Scientist: The target is a carrier domain-containing protein from Actinomycetes, possibly just one domain of it: MTVPESQVADELMGFIRTEFLDGDPAGELTDETPLLAWGVLDSFKTARLLSFIEDELGSPIPPAELYAGNFRDIRSIAAMVHANGGRARAARQDTAQ

The starting minibinder is: SLEEYLKGLLEALEFFGGNTVDLYEEAEESGDIEYYKDPLKLLIRKAKDIEKEIIKVKKEMAQ

Colleague: Every structure and outcome here is computed by a prediction model, and no binding has been measured.

Scientist: The first trial changes the binder's aspartate 22 to proline. What happens?

Colleague: The design is far less likely to bind, by the model. Asp22, in the first helix, only grazes the target's Ser43, yet the variant has no reliable placement on the target. Proline lacks a backbone amide hydrogen, so it probably disrupts the helix.

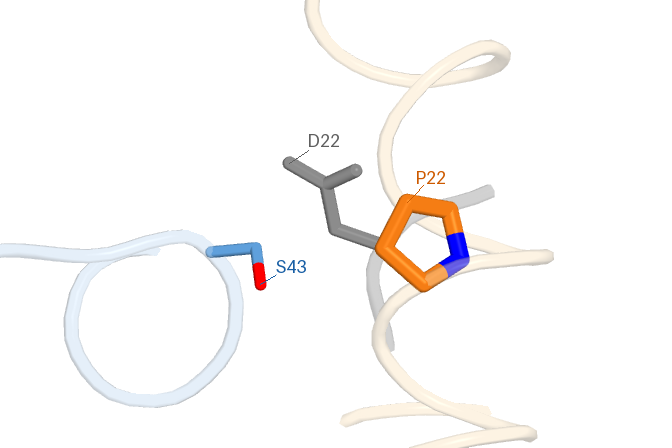
Aspartate 22 to proline near the target's Ser43, with the old side chain gray, the new one orange and target residues blue. Here and below, any dashes link polar atoms that lie close in one sampled model; the text goes by what most predictions agree on, which may be fewer bonds.

Scientist: What about alanine 12 to methionine?

Colleague: That is predicted to diminish binding sharply. Ala12, also in the first helix, sits against the target's Leu66 and Tyr67. With methionine the model cannot settle on a complex, which suggests too little room for a long side chain.

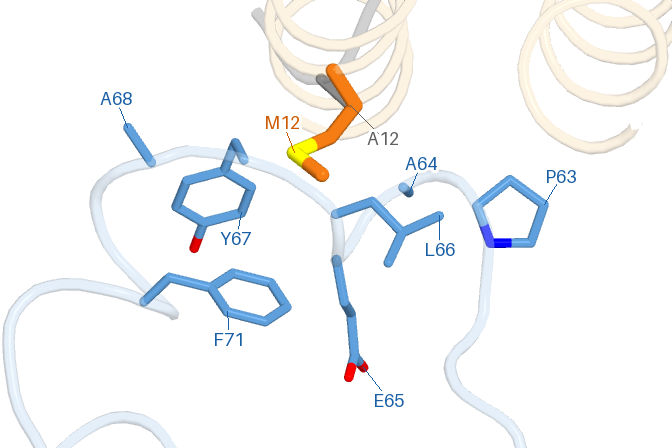
Alanine 12 to methionine, laid onto the earlier design's pose, with target residues Pro63 through Ala68 and Phe71.

Scientist: And phenylalanine 15 to tryptophan?

Colleague: Predicted affinity is about the same. Phe15 nestles among the target's Leu36, Thr46, Tyr67, Ala68 and Phe71. Tryptophan keeps those partners and adds Leu66, but the binder's Phe16 loses the target's Phe71. This largely hydrophobic patch seems to accept either ring, so the running best keeps phenylalanine.

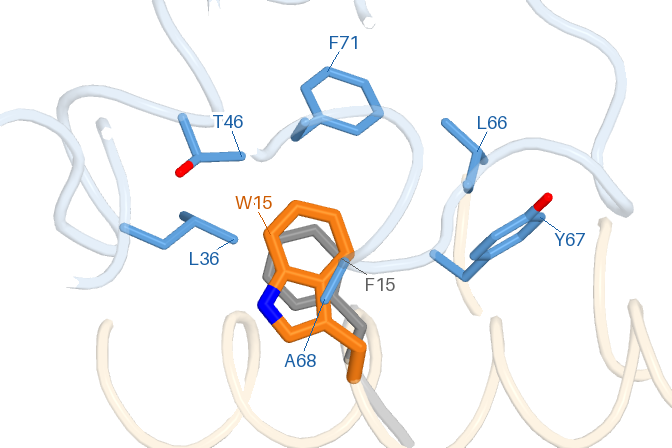
Phenylalanine 15 to tryptophan among the target's Leu36, Thr46, Leu66, Tyr67, Ala68 and Phe71.

Scientist: Suppose we combine leucine 9 to valine, tyrosine 36 to tryptophan and proline 39 to isoleucine.

Colleague: The combination underperforms badly in silico. In the running best, Leu9 covers the target's Pro63 and Ala64, while Tyr36 and Pro39, in the second helix, meet the target's Phe44. The variant has no dependable pose. All three stay hydrophobic, so shape may be the problem, but no single change can be blamed.

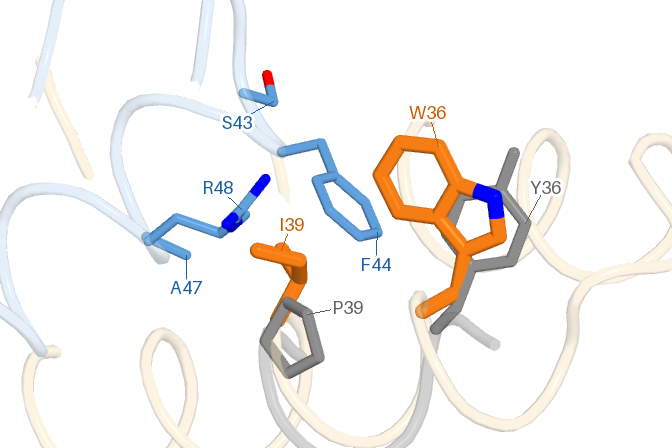
Proline 39 to isoleucine and tyrosine 36 to tryptophan, laid onto the earlier design's pose, with the target's Ser43, Phe44, Ala47 and Arg48.

Scientist: How about aspartate 22 to glutamate, leucine 23 to isoleucine and leucine 42 to histidine?

Colleague: That design is predicted to bind far more weakly, and its placement is uncertain. Asp22 is peripheral, but Leu23 rests on the target's Ser43 and Phe44, and the binder's Leu42 on the target's Ala47, Leu50 and Ser51. Polar histidine may suit that mostly nonpolar surface poorly, though the trial doesn't isolate it.

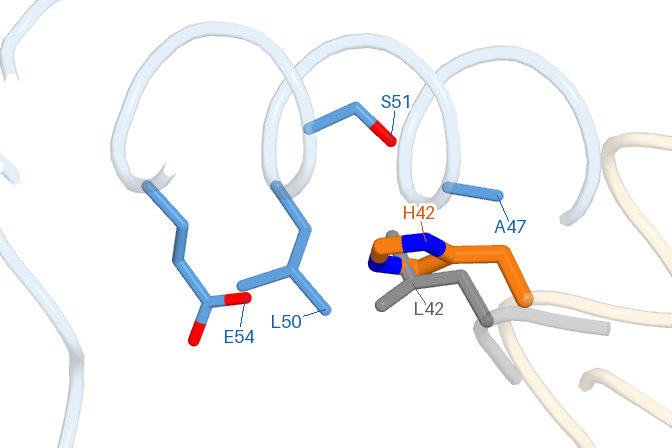
Leucine 42 to histidine beside the target's Ala47, Leu50, Ser51 and Glu54.

Scientist: What comes of glycine 8 to histidine, tyrosine 35 to histidine and isoleucine 55 to valine?

Colleague: Together they are predicted to boost binding, and all three enter the running best. Gly8 only skims the target's Ala64 and Tyr67, whereas His8 lies against Tyr67. Binder residue 35 touches the target's Phe44 either way, and residue 55 has no lasting target contact. Replacing glycine could add packing and steady the first helix, but the credit belongs to the set.

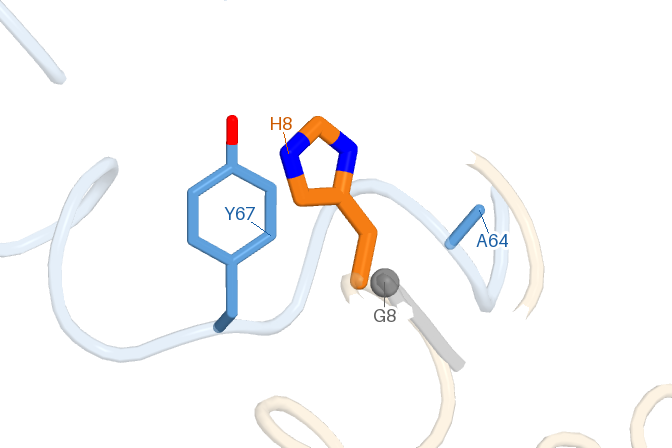
Glycine 8 to histidine with the target's Ala64 and Tyr67.

Scientist: On that design, what does alanine 12 to leucine do?

Colleague: Predicted affinity is much lower. Leu12 keeps the target's Leu66 but loses Tyr67. The binder's Leu9 also leaves the target's Pro63 and Ala64, and Phe15 leaves the target's Leu36. New hydrogen bonds from the binder's His8 and Lys46 to the target backbone don't compensate. As with methionine, extra bulk apparently keeps the helix from seating properly.

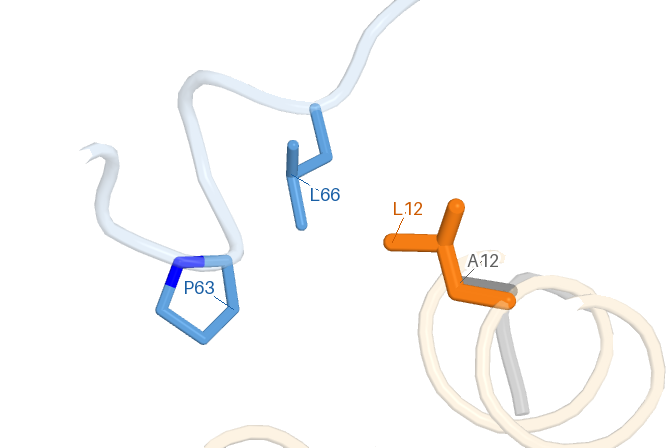
Alanine 12 to leucine, with the old binder laid onto the new pose, beside the target's Pro63 and Leu66.

Scientist: And tyrosine 5 to lysine?

Colleague: It outperforms the running best in silico and takes its place. Both side chains, near the start of the first helix, touch the target's Ala64, so the contacts don't explain the gain. Lysine may suit an edge position, where its carbon chain can pack while its charge stays in water.

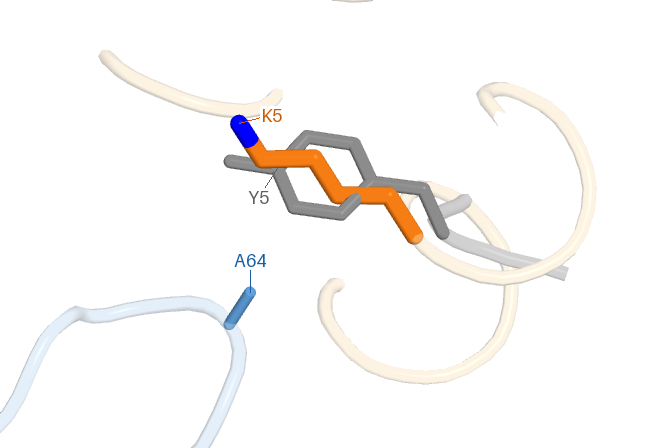
Tyrosine 5 to lysine next to the target's Ala64.

Scientist: Now take lysine 5 to aspartate, phenylalanine 15 to asparagine and lysine 46 to arginine.

Colleague: By the model, this is much less likely to bind. Asp5 hardly reaches the target's Ala64, Asn15 only brushes the target's Ala68, and the binder's Ala12 loses the target's Tyr67. In the second helix, Arg46 keeps lysine's salt bridge to the target's Glu54 and contact with Leu66, losing Leu50 but hydrogen bonding to the target's Ile61 backbone. The binder's Arg45 also pairs with Glu54. Emptying the Phe15 patch is a plausible cause, though it isn't tested alone.

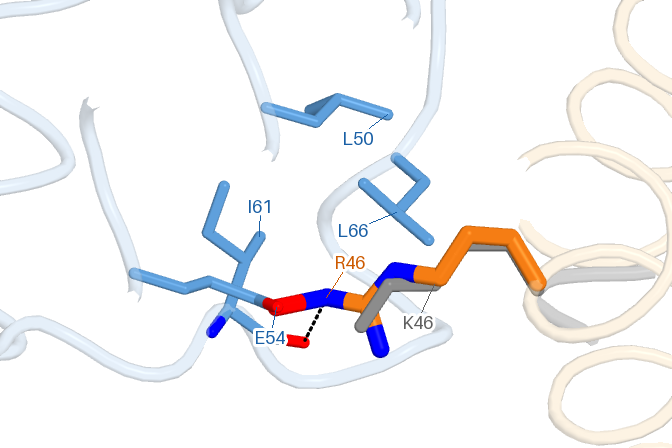
Lysine 46 to arginine with the target's Leu50, Glu54, Ile61 and Leu66.

Scientist: What about lysine 5 to isoleucine, leucine 9 to valine and lysine 46 to asparagine?

Colleague: They are predicted to diminish binding greatly. Ile5 has no stable contact, and the shorter Val9 keeps the target's Ala64 but misses Pro63. Asn46 retains the target's Leu66 while losing Leu50 and the Glu54 salt bridge, which the binder's Arg45 takes over. The lost packing may add up, but the individual costs are unknown.

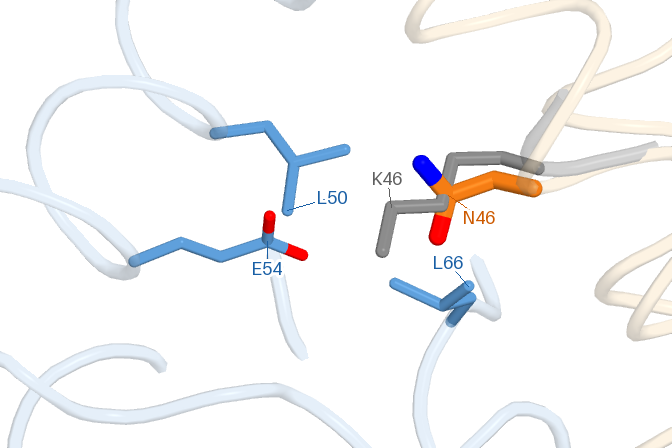
Lysine 46 to asparagine with the target's Leu50, Glu54 and Leu66.

Scientist: How does proline 39 to leucine fare?

Colleague: It is predicted to bind more weakly. Leucine keeps proline's contact with the target's Phe44 and extends to Ala47 and Arg48, and the binder's Asp22 gains a hydrogen bond to the target's Ser43. However, the binder's Leu42 loses the target's Ala47, and its Glu53 loses the target's Pro63. The larger side chain may nudge the second helix out of position.

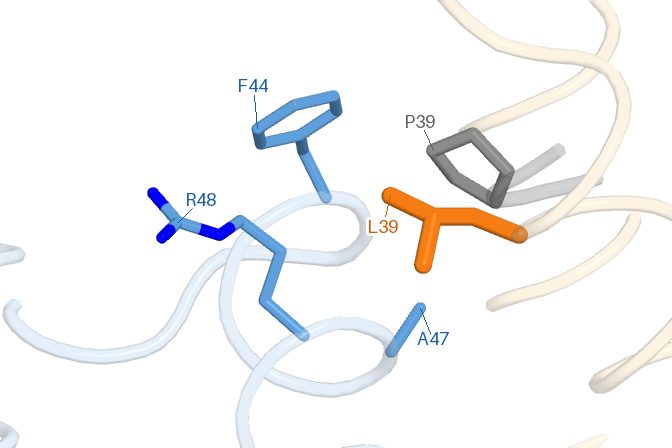
Proline 39 to leucine against the target's Phe44, Ala47 and Arg48.

Scientist: And glutamate 53 to leucine?

Colleague: Predicted affinity is lower. Either residue, well along the second helix, touches the target's Pro63, so the contacts offer no explanation. A charged side chain may simply be more comfortable at this border of the interface.

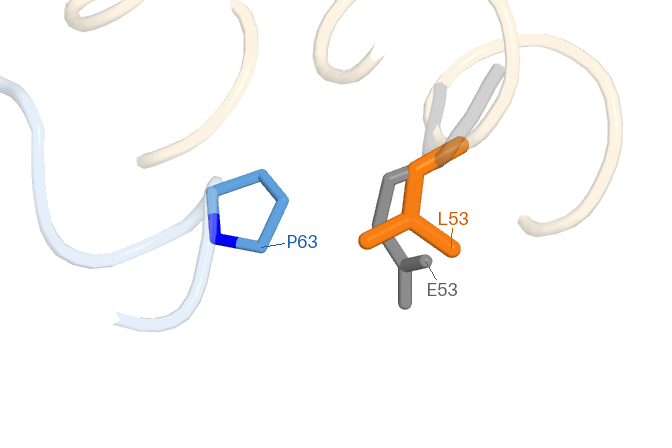
Glutamate 53 to leucine beside the target's Pro63.

Scientist: What if we change histidine 35 to tyrosine, restoring the original residue?

Colleague: The two designs perform about equally in silico, and histidine stays. Both rings lie against the target's Phe44. That suggests the earlier gain from three changes owes more to position 8 or 55 than to this one.

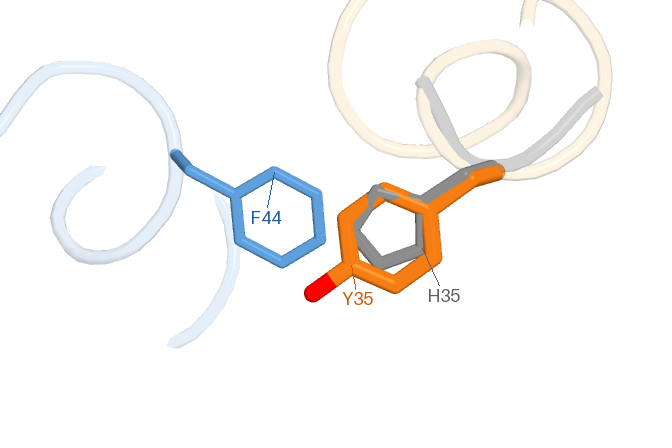
Histidine 35 to tyrosine against the target's Phe44.

Scientist: What does proline 39 to glycine do?

Colleague: It is far less likely to bind, by the model. Glycine gives up the target's Phe44 and just grazes Ala47, and it makes the backbone more flexible. Taken with the leucine result, this suggests that proline's compact, rigid ring is a particularly good fit.

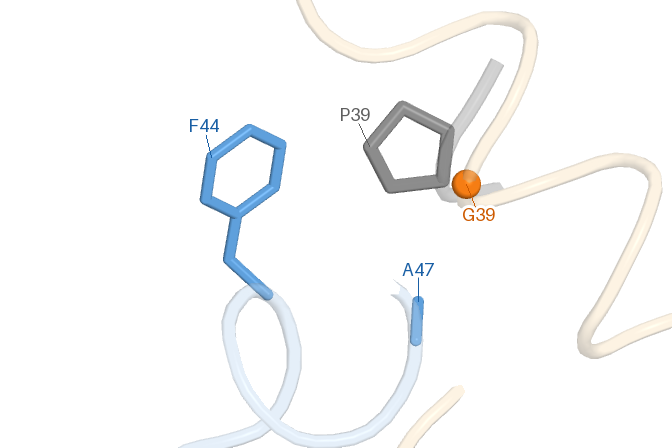
Proline 39 to glycine with the target's Phe44 and Ala47.

Scientist: And asparagine 19 to alanine?

Colleague: Predicted binding is essentially unchanged, so the change isn't kept. Asn19, in the first helix, touches the target's Ser43 and hydrogen bonds to it through both side chain and backbone. Alanine preserves the packing and the backbone bond. The side-chain bond seems to be worth little, perhaps because water is an equally good partner.

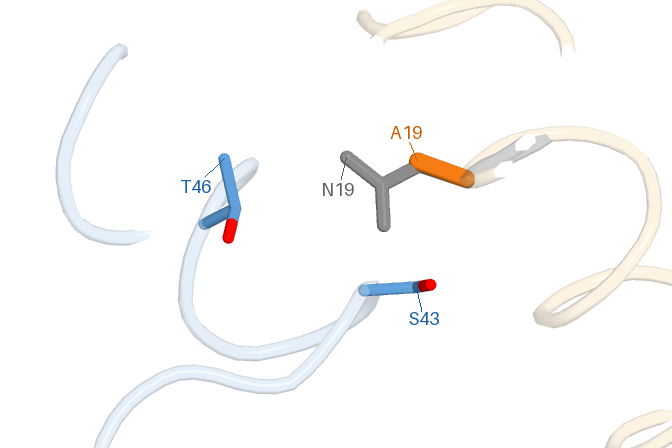
Asparagine 19 to alanine near the target's Ser43 and Thr46.

Scientist: Consider leucine 9 to glutamate, phenylalanine 15 to tyrosine and leucine 42 to tyrosine.

Colleague: Predicted affinity is far lower, and no trustworthy complex emerges. The changes put a charge where Leu9 meets the target's Pro63 and Ala64, a hydroxyl in the Phe15 patch, and a bulky ring near the target's Ala47. Burying polar groups without partners is costly, which could explain it, but any of the three may be responsible.

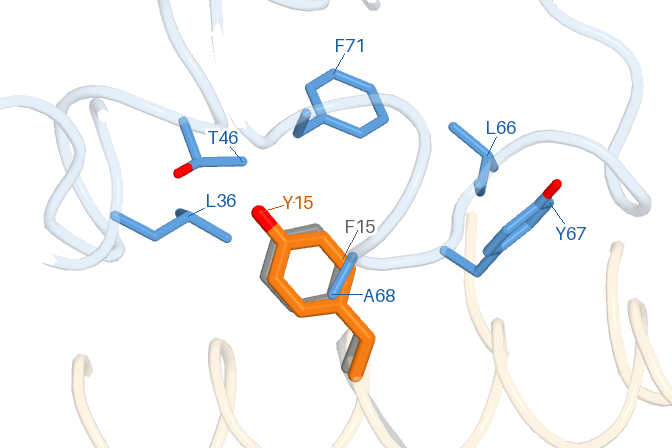
Phenylalanine 15 to tyrosine among the target's Leu36, Thr46, Leu66, Tyr67, Ala68 and Phe71.

Scientist: What about lysine 5 to isoleucine on its own?

Colleague: It underperforms in silico. Lysine rests on the target's Ala64, which isoleucine scarcely reaches. Since tyrosine also trails lysine, the position seems to favor length and flexibility over hydrophobic bulk. This change may account for part of the loss in the earlier combination containing it.

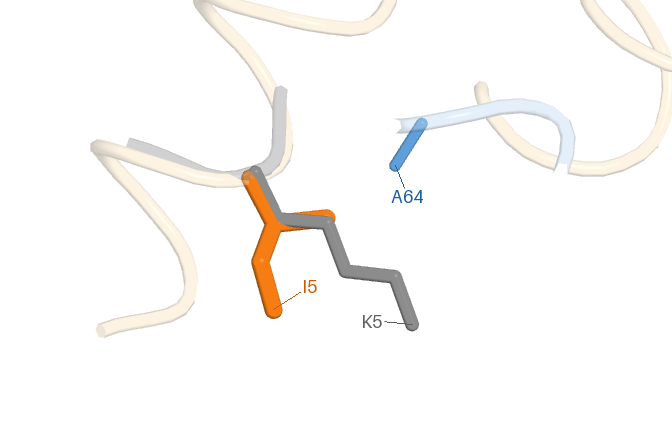
Lysine 5 to isoleucine next to the target's Ala64.

Scientist: And aspartate 49 to serine?

Colleague: The model finds it about as likely to bind, so aspartate remains. Both residues, in the second helix, make only glancing contact with the target's Pro63. The charge here appears to matter little.

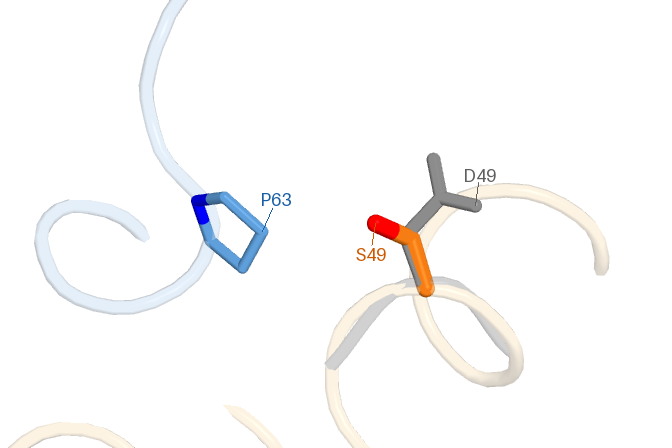
Aspartate 49 to serine near the target's Pro63.

Scientist: How about asparagine 19 to leucine?

Colleague: That is predicted to bind more tightly, and it becomes the running best. Leu19 keeps the backbone hydrogen bond and packing with the target's Ser43, and also reaches the target's Thr46. Meanwhile the binder's Phe15 loses Thr46, and its Leu42 loses the target's Ser51. Alanine drops the same side-chain hydrogen bond with no gain, so the benefit probably comes from leucine's larger nonpolar surface.

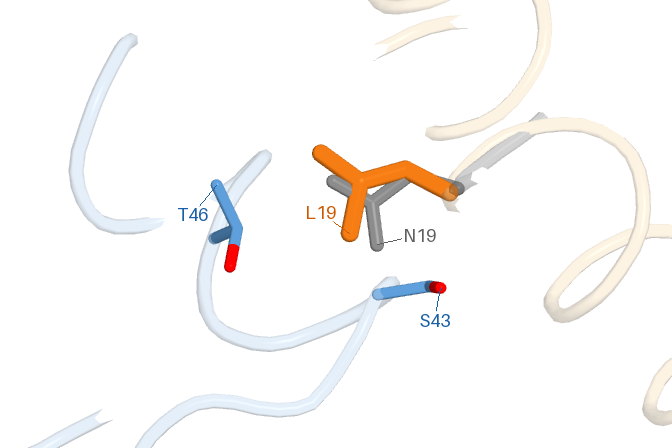
Asparagine 19 to leucine against the target's Ser43 and Thr46.

Scientist: Which design comes out best overall?

Colleague: That one. It carries tyrosine 5 to lysine, glycine 8 to histidine, asparagine 19 to leucine, tyrosine 35 to histidine and isoleucine 55 to valine. It far outperforms the starting design in silico, and the model is confident of its interface. Its sequence is: SLEEKLKHLLEALEFFGGLTVDLYEEAEESGDIEHYKDPLKLLIRKAKDIEKEIVKVKKEMAQ

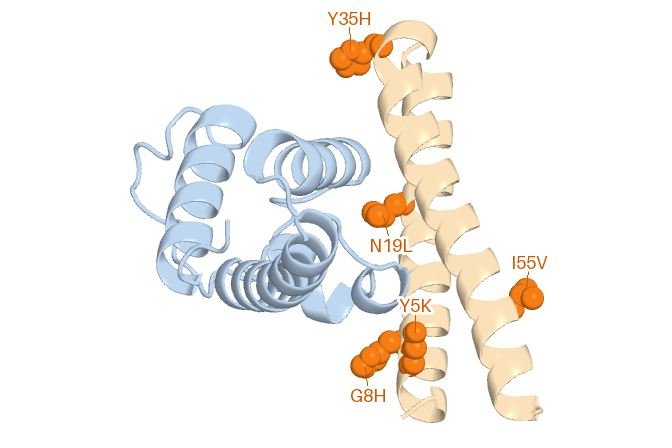
The whole final complex, with the target pale blue, the binder pale orange and side chains that differ from the start as orange spheres.

Scientist: So what does this target want from a binder?

Colleague: The predictions favor a closely fitted, mostly hydrophobic face across two helices. On the first, they favor a small residue at 12 against the target's Leu66 and Tyr67, a large aromatic at 15 in the patch around the target's Phe71, and leucine at 19 by the target's Ser43 and Thr46. Lysine suits position 5. Leu9 and His8 cover the target's Pro63, Ala64 and Tyr67 between them, though neither is tested alone.

On the second helix, the predictions favor proline at 39 and either histidine or tyrosine at 35, both against the target's Phe44, plus glutamate over leucine at 53. The binder's Lys46 pairs with the target's Glu54, and its Leu42 covers the target's Ala47, but both are varied only in combinations. The binder's Phe16, Leu43 and Ile50 add packing and go untested, as does its Glu26, which sits near the like-charged Asp42 of the target.

The predictions argue against bulk at 12, proline at 22, leucine or glycine at 39 and, less certainly, polar replacements at 9, 15 and 42. Added hydrophobicity is predicted to help at 19 but hurt at 5 and 53, so each side chain has to match the space and surroundings of its own position.